Mutations at the interface of a nanobody and a DUF2442 protein

The target is a DUF2442 domain-containing protein from Bacteroidota, possibly a single domain of it. Its binding site combines a short helical region with neighbouring strands.

Target sequence: MGIVSNRRKDQELKVVFNDDSLILELDGKETAIPLLWYQSLLQASAEEKANWILSDDGNKLIWKNLNIEILI

Starting nanobody sequence: AVQLQASGGGFVQPGGSLRLSCAASGFTLSDYIINWFRQAPGKEREFVSEIGSSGGSTYYADSVKGRFTISRDNSKNTVYLQMNSLRAEDTATYYCAKAPSYRDSFSAAPYWGQGTQVTVSS

Backbone model:
């Protein structure tokens, strides 16, 4: 299980995966999102789970190879 | 208020077909991953199919792959589940759900719609 964390230049954004959840921390607020609802991401390798980018406007996490986006 | 309404269920013979609809009000479906899942009486909920956000990909449970097709019509704010070659074991209440996100005002909790009953029996 990989832990991925990234920080925007002026914000505290962390993305952490455990076995069954995506844990998103933004500006001190933490939300645990069950991966059960994101089956393509749940089934993805740890490398693919970690392979996300932030959209230009900062409103989405994007997994290009999985072709999914999560609004933040 | 956010609502999801599943419809299109009914009685059908084995080998038959049904198309389910999941219509959203109060939010734009194309912004979210939408799932279909089903639950037979006395059993746990089972994942059926998933469609990604705008331009997204599809994913299917092994038990329905090749028989069911998920699609979306963003102009109607609706997701569909085309079910072909239906079997007795497909009998269940089918639900659509919006996958949780950080933006969800309900703290990433999944939002469930009302279910629609599918009964496959001779």
């Amino acid at each position: 299980m990989g832990i991925v964390s990234n920080r925007r230049k002026d914000q505290e954004l962390k993305v952490v995966f455990n076995d069954d959840s995506l844990i998103l921390e933004l500006d001190g607020k933490e939300t645990a999102i069950p991966l059960l609802w994101y089956q393509s991401l749940l089934q993805a390798s740890a490398e693919e789970k970690a392979n996300w980018i932030l959209s230009d406007d900062g409103n989405k996490l994007i997994w290009k190879n999985l072709n999914i986006e999560i609004l933040i | 208020a956010v609502q999801l309404q599943a419809s299109g269920g009914g009685f059908v013979q084995p080998g038959g077909s049904l198309r389910l609809s999941c219509a959203a009000s109060g939010f734009t479906l194309s912004d979210y991953i939408i799932n279909w899942f089903r639950q037979a009486p006395g059993k746990e909920r089972e994942f059926v199919s998933e469609i990604g956000s705008s331009g997204g990909s599809t994913y299917y449970a092994d038990s329905v792959k090749g028989r069911f097709t998920i699609s979306r019509d963003n102009s109607k704010n609706t997701v569909y589940l085309q079910m072909n070659s239906l079997r007795a074991e497909d009998t269940a209440t089918y639900y659509c759900a919006k996958a949780p996100s950080y933006r969800d005002s309900f703290s990433a909790a999944p939002y469930w719609g009302q279910g629609t009953q599918v009964t496959v029996s001779s």

Residues are numbered sequentially along each chain, not by an antibody scheme. All structures and binding changes are computed rather than measured, and come from a model's assessment of each interface.

At the start, the target's Trp37 lies among binder residues Asn35, Phe37, Ala97, Ala99, Pro100, Pro110 and Trp112. The nanobody's second binding loop, CDR2, meets target Gln39, Ser40 and Gln43, while CDR3 reaches across to the strands.

The first variant combines S101R, Y102W and S107T in CDR3. Binder Ser101 touches target Leu71, and Ser107 has no steady contact. Binder Tyr102 lies against target Leu24, Leu26, Lys29, Thr31 and Ile72, and hydrogen-bonds to the backbones of Leu26 and Leu71. The variant comes out behind in the prediction, with no reliable pose. Two larger neighbouring side chains may crowd the strands.

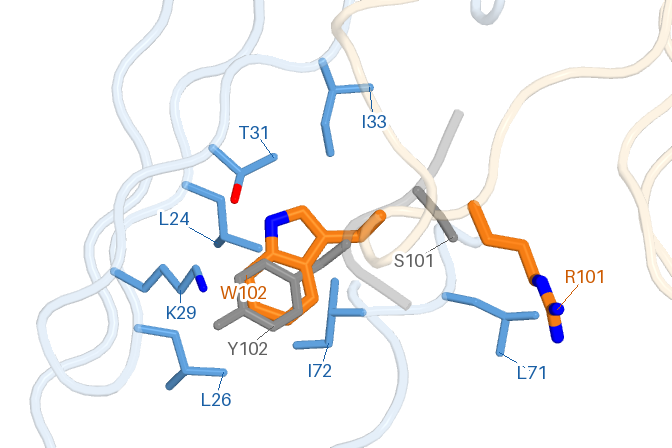
Y102W and S101R near target Leu24, Leu26 and Leu71, with old side chains gray, new ones orange and target residues blue. These views use one predicted model apiece and draw its polar contacts as dashes; the text follows the consensus of the predictions, so the two can differ.

A108W and P110V change a CDR3 alanine without steady contact and the proline against target Trp37. Predicted affinity is about the same. Valine still touches Trp37, and the new tryptophan finds no lasting partner.

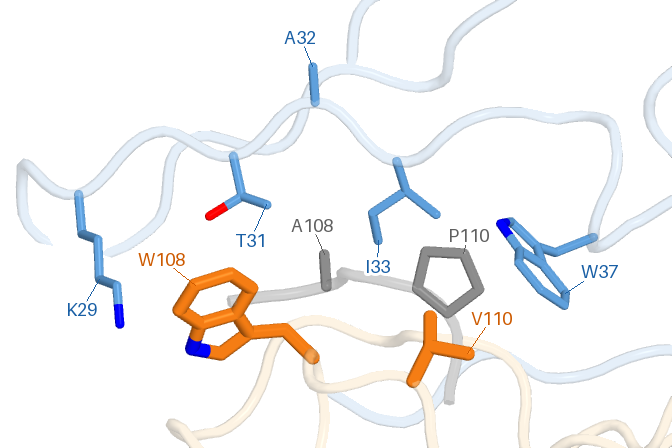
A108W and P110V with target Thr31, Ile33 and Trp37.

E50V and P100S alter two binder residues facing the helical region. Glu50 touches target Tyr38 and Gln39 and hydrogen-bonds to Ser40 and the backbone of Gln39 and Ser40. Pro100 rests on target Trp37 and bonds through its backbone to Tyr38. The result is a predicted loss, with an uncertain pose. Valine cannot supply glutamate's hydrogen bonds, although losing proline's rigidity could also matter.

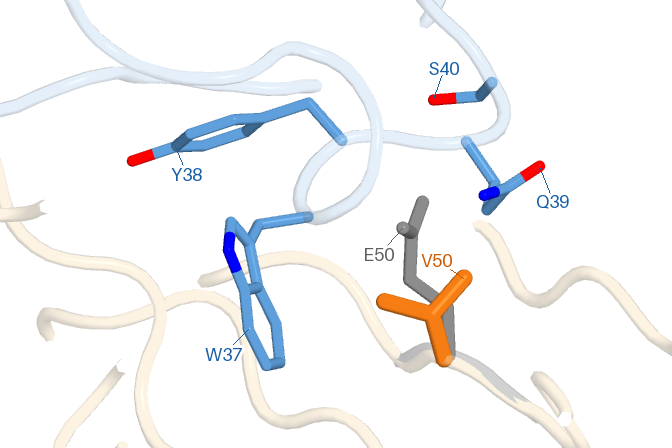
E50V laid onto the earlier design's pose, beside target Tyr38, Gln39 and Ser40.

The next variant pairs I33E, at a CDR1 residue touching target Tyr38 and Ile68, with P110Y, beside target Trp37. The modelled interaction is essentially unchanged. Glutamate keeps only the Tyr38 contact and tyrosine meets Trp37, suggesting that the Ile68 contact is dispensable.

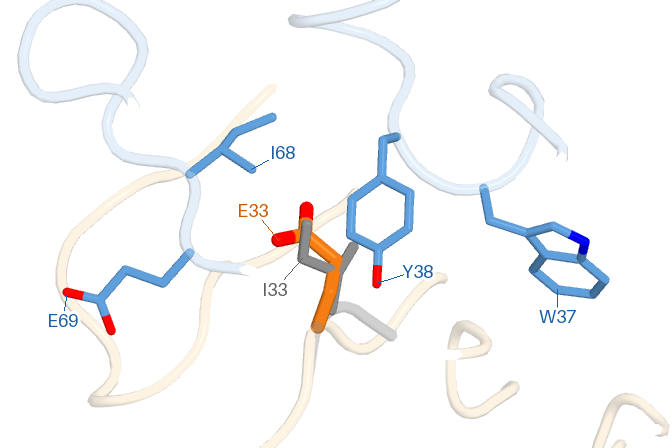
I33E beside target Tyr38 and Ile68.

E50D alone shortens the side chain that bonds to target Gln39 and Ser40. It comes out level in the prediction. Keeping the carboxylate may suffice here, but the pose is too uncertain to show whether the bonds survive.

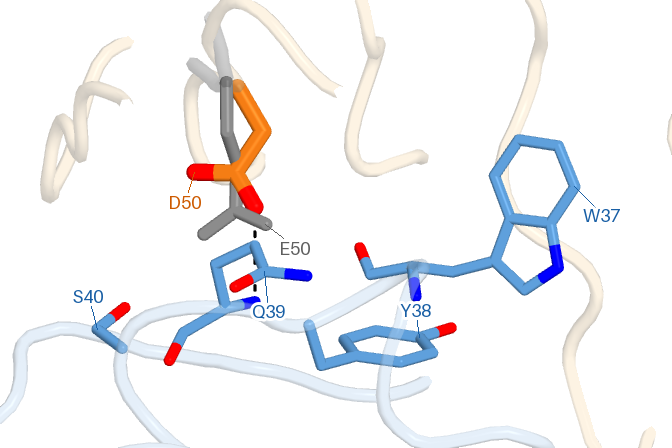
E50D beside target Gln39 and Ser40.

Y102D and P110V replace the tyrosine on the target's strands and the proline at its Trp37. Predicted affinity holds roughly steady. No dependable pose emerges, so contacts cannot explain why removing the ring is tolerated.

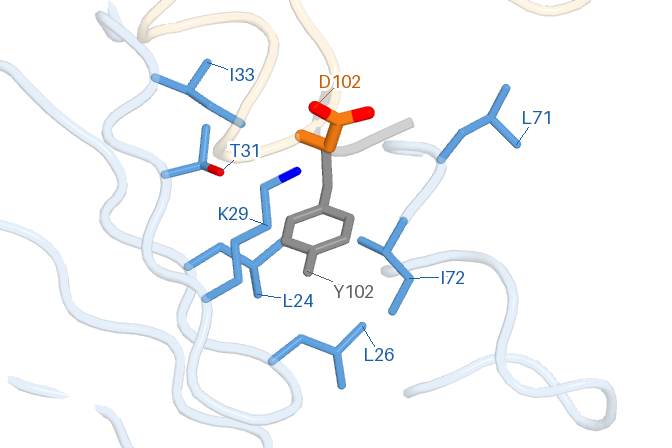
Y102D laid onto the earlier design's pose, near target Leu24, Leu26 and Thr31.

R103F, made with S107T, replaces an arginine that touches target Leu71 and Ile72 and bonds to the latter's backbone. The variant is comparable by the score, though its placement is unresolved. The arginine's hydrogen bond may contribute little.

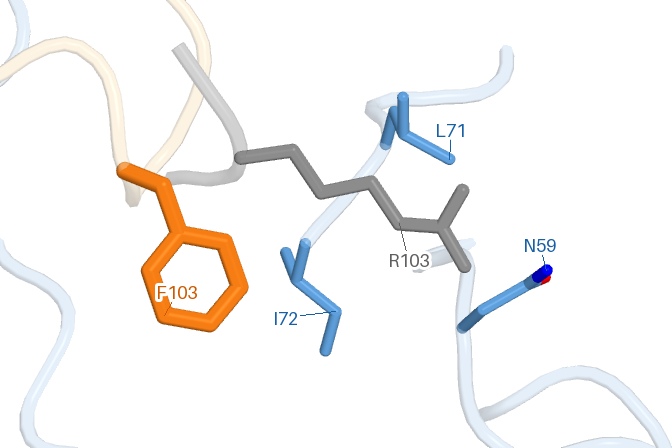
R103F near target Asn59, Leu71 and Ile72.

N35A and P110F change two neighbours of target Trp37, of which the asparagine also bonds to its backbone. The modelled interaction gets weaker and the pose is doubtful, so the starting design remains the best design so far. The missing amide is a plausible cause, since variants with valine or tyrosine at binder position 110 hold level, but it is not tested alone.

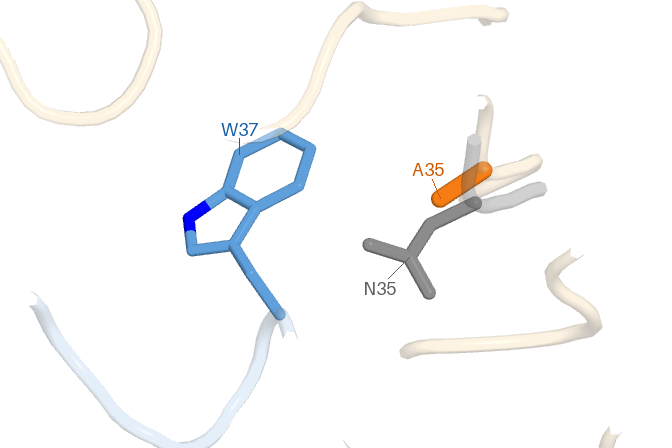
N35A beside target Trp37.

Y59F, S101G and S105V come next. Binder Tyr59 lies against target Gln39 and Gln43, Ser101 touches target Leu71, and Ser105 has no steady partner. Predicted affinity increases, and all three mutations are carried forward. The phenylalanine adds target Ser40, the glycine only grazes the surface, and the valine reaches target Thr31 and Ile33, while binder Asn35 and Glu50 lose some packing. New hydrophobic contact and a more flexible loop could both help, but their shares cannot be separated.

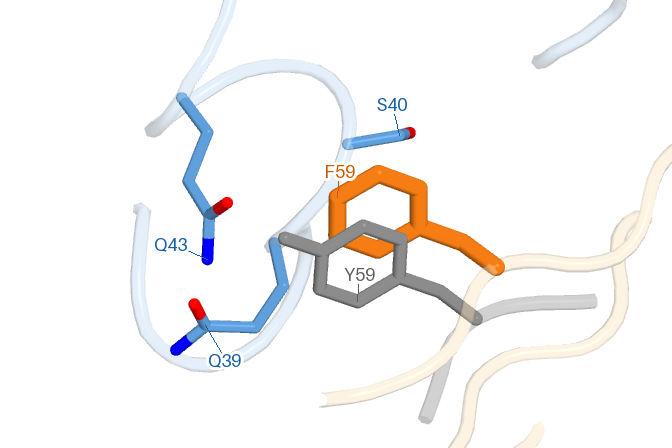
Y59F with target Gln39, Ser40 and Gln43.

On this background, I33T, G52S and G101D change the isoleucine against target Tyr38 and Ile68 and two glycines with little or no contact. There is no clear predicted gain, and none is kept. Threonine retains Tyr38, serine bonds to the backbone of target Asn67, and aspartate touches target Leu71. Binder Asn35 and Glu50 also regain their packing, so added contacts need not improve the prediction.

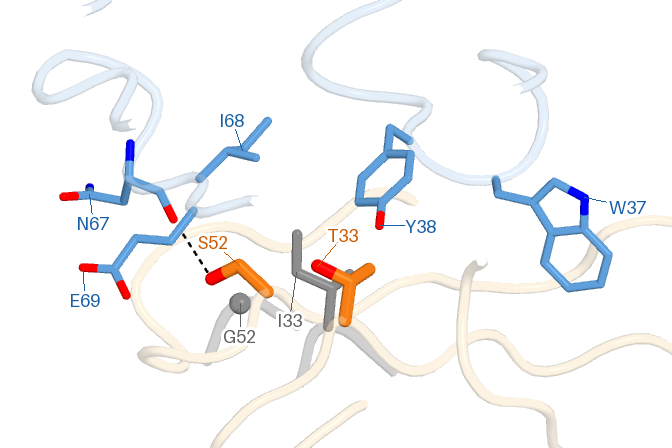
I33T and G52S near target Tyr38, Asn67 and Ile68.

F59L and G101L put leucines in place of the ring on the target's helix and the glycine skimming its Ile33, Tyr38, Ile70 and Leu71. The variant is inferior by the score. Binder Leu59 misses target Gln43, and Leu101 meets target Leu71, which loses its contact with binder Tyr32. Binder Tyr102 and Arg103 also lose strand contacts. Despite some added packing near the helix, shorter reach at 59 or a displaced CDR3 may be costly.

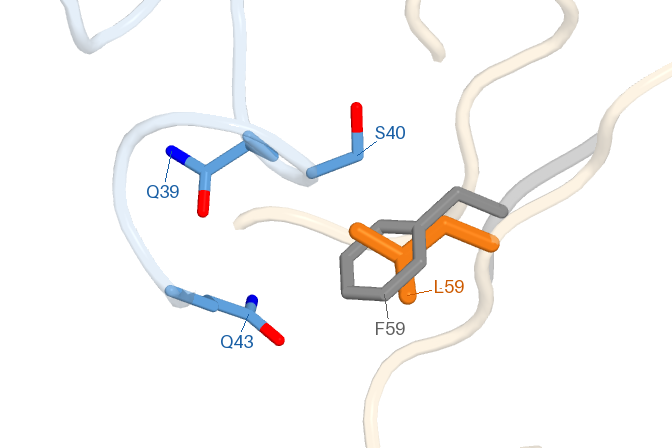
F59L with target Gln39, Ser40 and Gln43.

N35D, E50D and G56F alter the binder's hydrogen-bond partners for target Trp37, Gln39 and Ser40, plus a glycine without steady contact. Predicted affinity decreases. Asp35 touches Trp37 without bonding, Asp50 keeps only the Gln39 bond, and the phenylalanine finds no partner. The lost bonds are a likely reason: aspartate lacks asparagine's donor group and glutamate's reach.

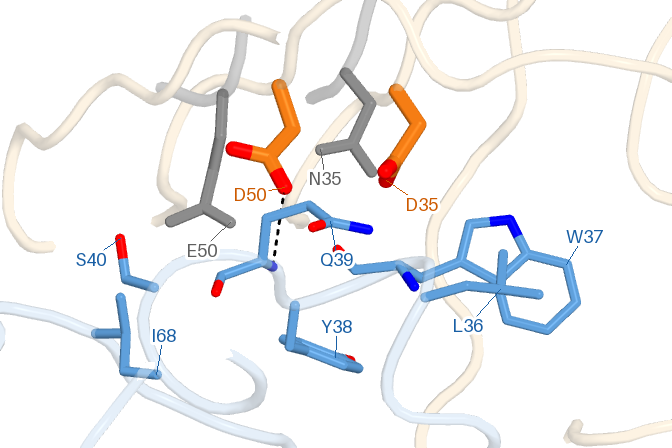
E50D and N35D with target Trp37, Gln39 and Ser40.

I33T is then made alone, at the isoleucine touching target Tyr38 and Ile68. It comes out ahead in the prediction and becomes the best design so far. Threonine keeps Tyr38 and gives up Ile68, which does not itself explain the gain. A smaller, more polar residue may fit better, a benefit that G52S or G101D apparently offsets in the earlier combination.

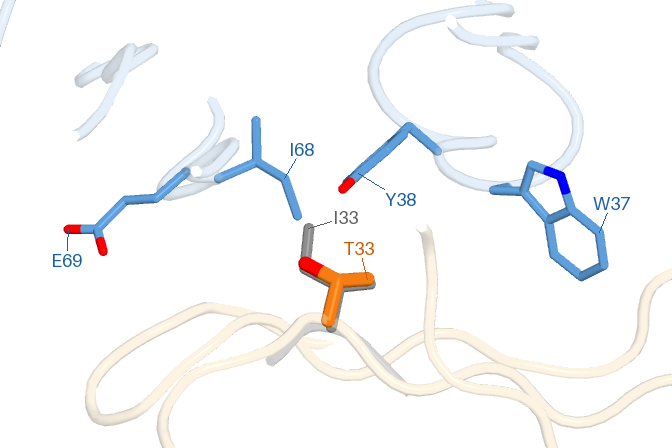
I33T beside target Tyr38 and Ile68.

I34M and F106L change a CDR1 residue without steady target contact and a CDR3 ring against target Thr31. The modelled interaction gets stronger, and both are kept. Leucine still touches Thr31 and methionine gains no partner, so the cause may be a subtler adjustment of loop shape or internal packing.

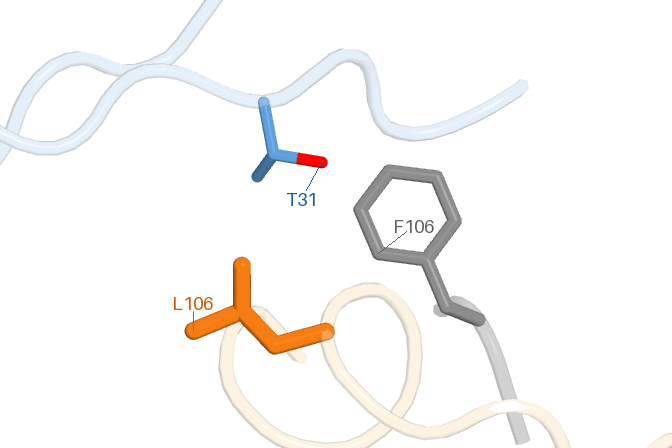
F106L beside target Thr31, with the old binder laid onto the new pose.

A99L and Y102D replace the alanine against target Trp37 and Tyr38 and the tyrosine on the strands, whose side chain now bonds to the backbone of target Lys29. A large predicted loss follows, with no trustworthy pose. Leucine may crowd the aromatic pair, and aspartate suits a leucine-rich surface poorly. Because Y102D is tolerated in an earlier variant, A99L or the changed background may account for the difference.

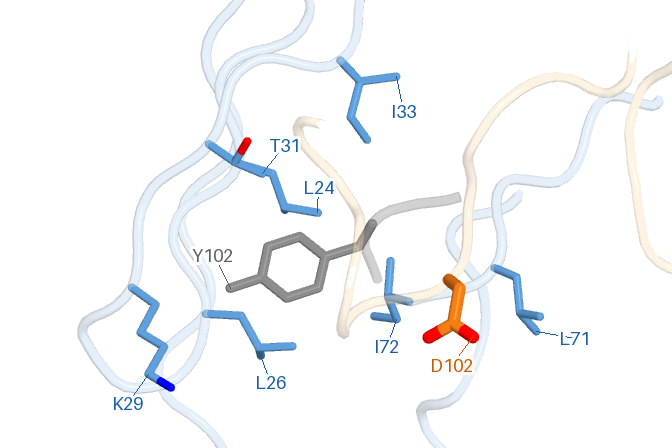
Y102D laid onto the earlier design's pose, near target Leu24, Leu26 and Lys29.

S53N, F59D and Y102F change a serine bonded to target Glu69, the ring on the helix and the tyrosine on the strands. The variant falls behind in the prediction. Asparagine touches Glu69 without bonding, and aspartate scarcely reaches the helix. Phenylalanine loses the Lys29 bond and Leu26 contact but adds target Leu22, Ile33, Leu61 and Ile70. Lost hydrogen bonds and helix packing may outweigh these additions.

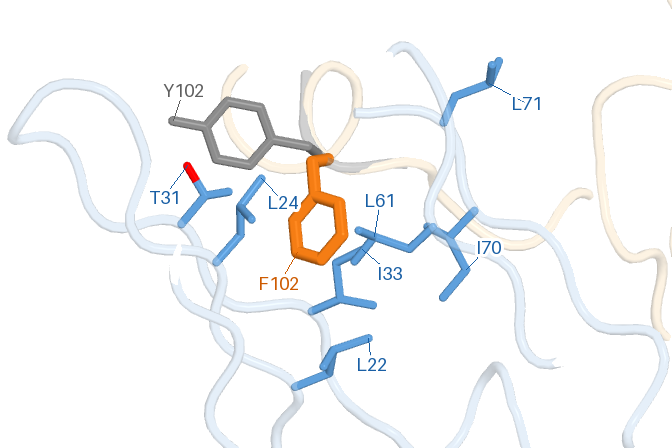
Y102F among target Leu22, Leu24, Ile33, Leu61 and Ile70.

The best design overall carries I33T, I34M, Y59F, S101G, S105V and F106L. It is far superior to the start by the score, and its predicted interface is moderately confident.

Final sequence: AVQLQASGGGFVQPGGSLRLSCAASGFTLSDYTMNWFRQAPGKEREFVSEIGSSGGSTFYADSVKGRFTISRDNSKNTVYLQMNSLRAEDTATYYCAKAPGYRDVLSAAPYWGQGTQVTVSS

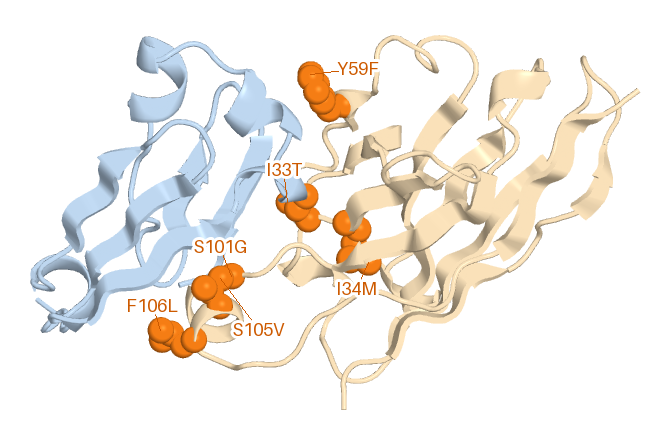
The final complex, with the target pale blue, the binder pale orange and side chains that differ from the start as orange spheres.

The predictions favor a binder that engages both helix and strands. Target Trp37 is surrounded by binder Phe37, Ala97, Ala99, Pro100 and Trp112, while binder Asn35 and Glu50 supply hydrogen bonds to the helical region and Phe59 covers target Gln39, Ser40 and Gln43. On the strands, binder Tyr102 provides broad contact, Val105 and Leu106 add aliphatic packing, and Ser53 and Ser54 bond to target Glu69. Threonine is preferred to isoleucine at binder position 33, the only gain traced to a single mutation, and glycine is retained at 101.

The changes to avoid are inferred from combined mutations: bulk at binder positions 99 and 101, loss of the ring at 59, and loss of hydrogen bonding at 35, 50 or 53. Large side chains at 56 or 108 find no steady partner and show no predicted benefit.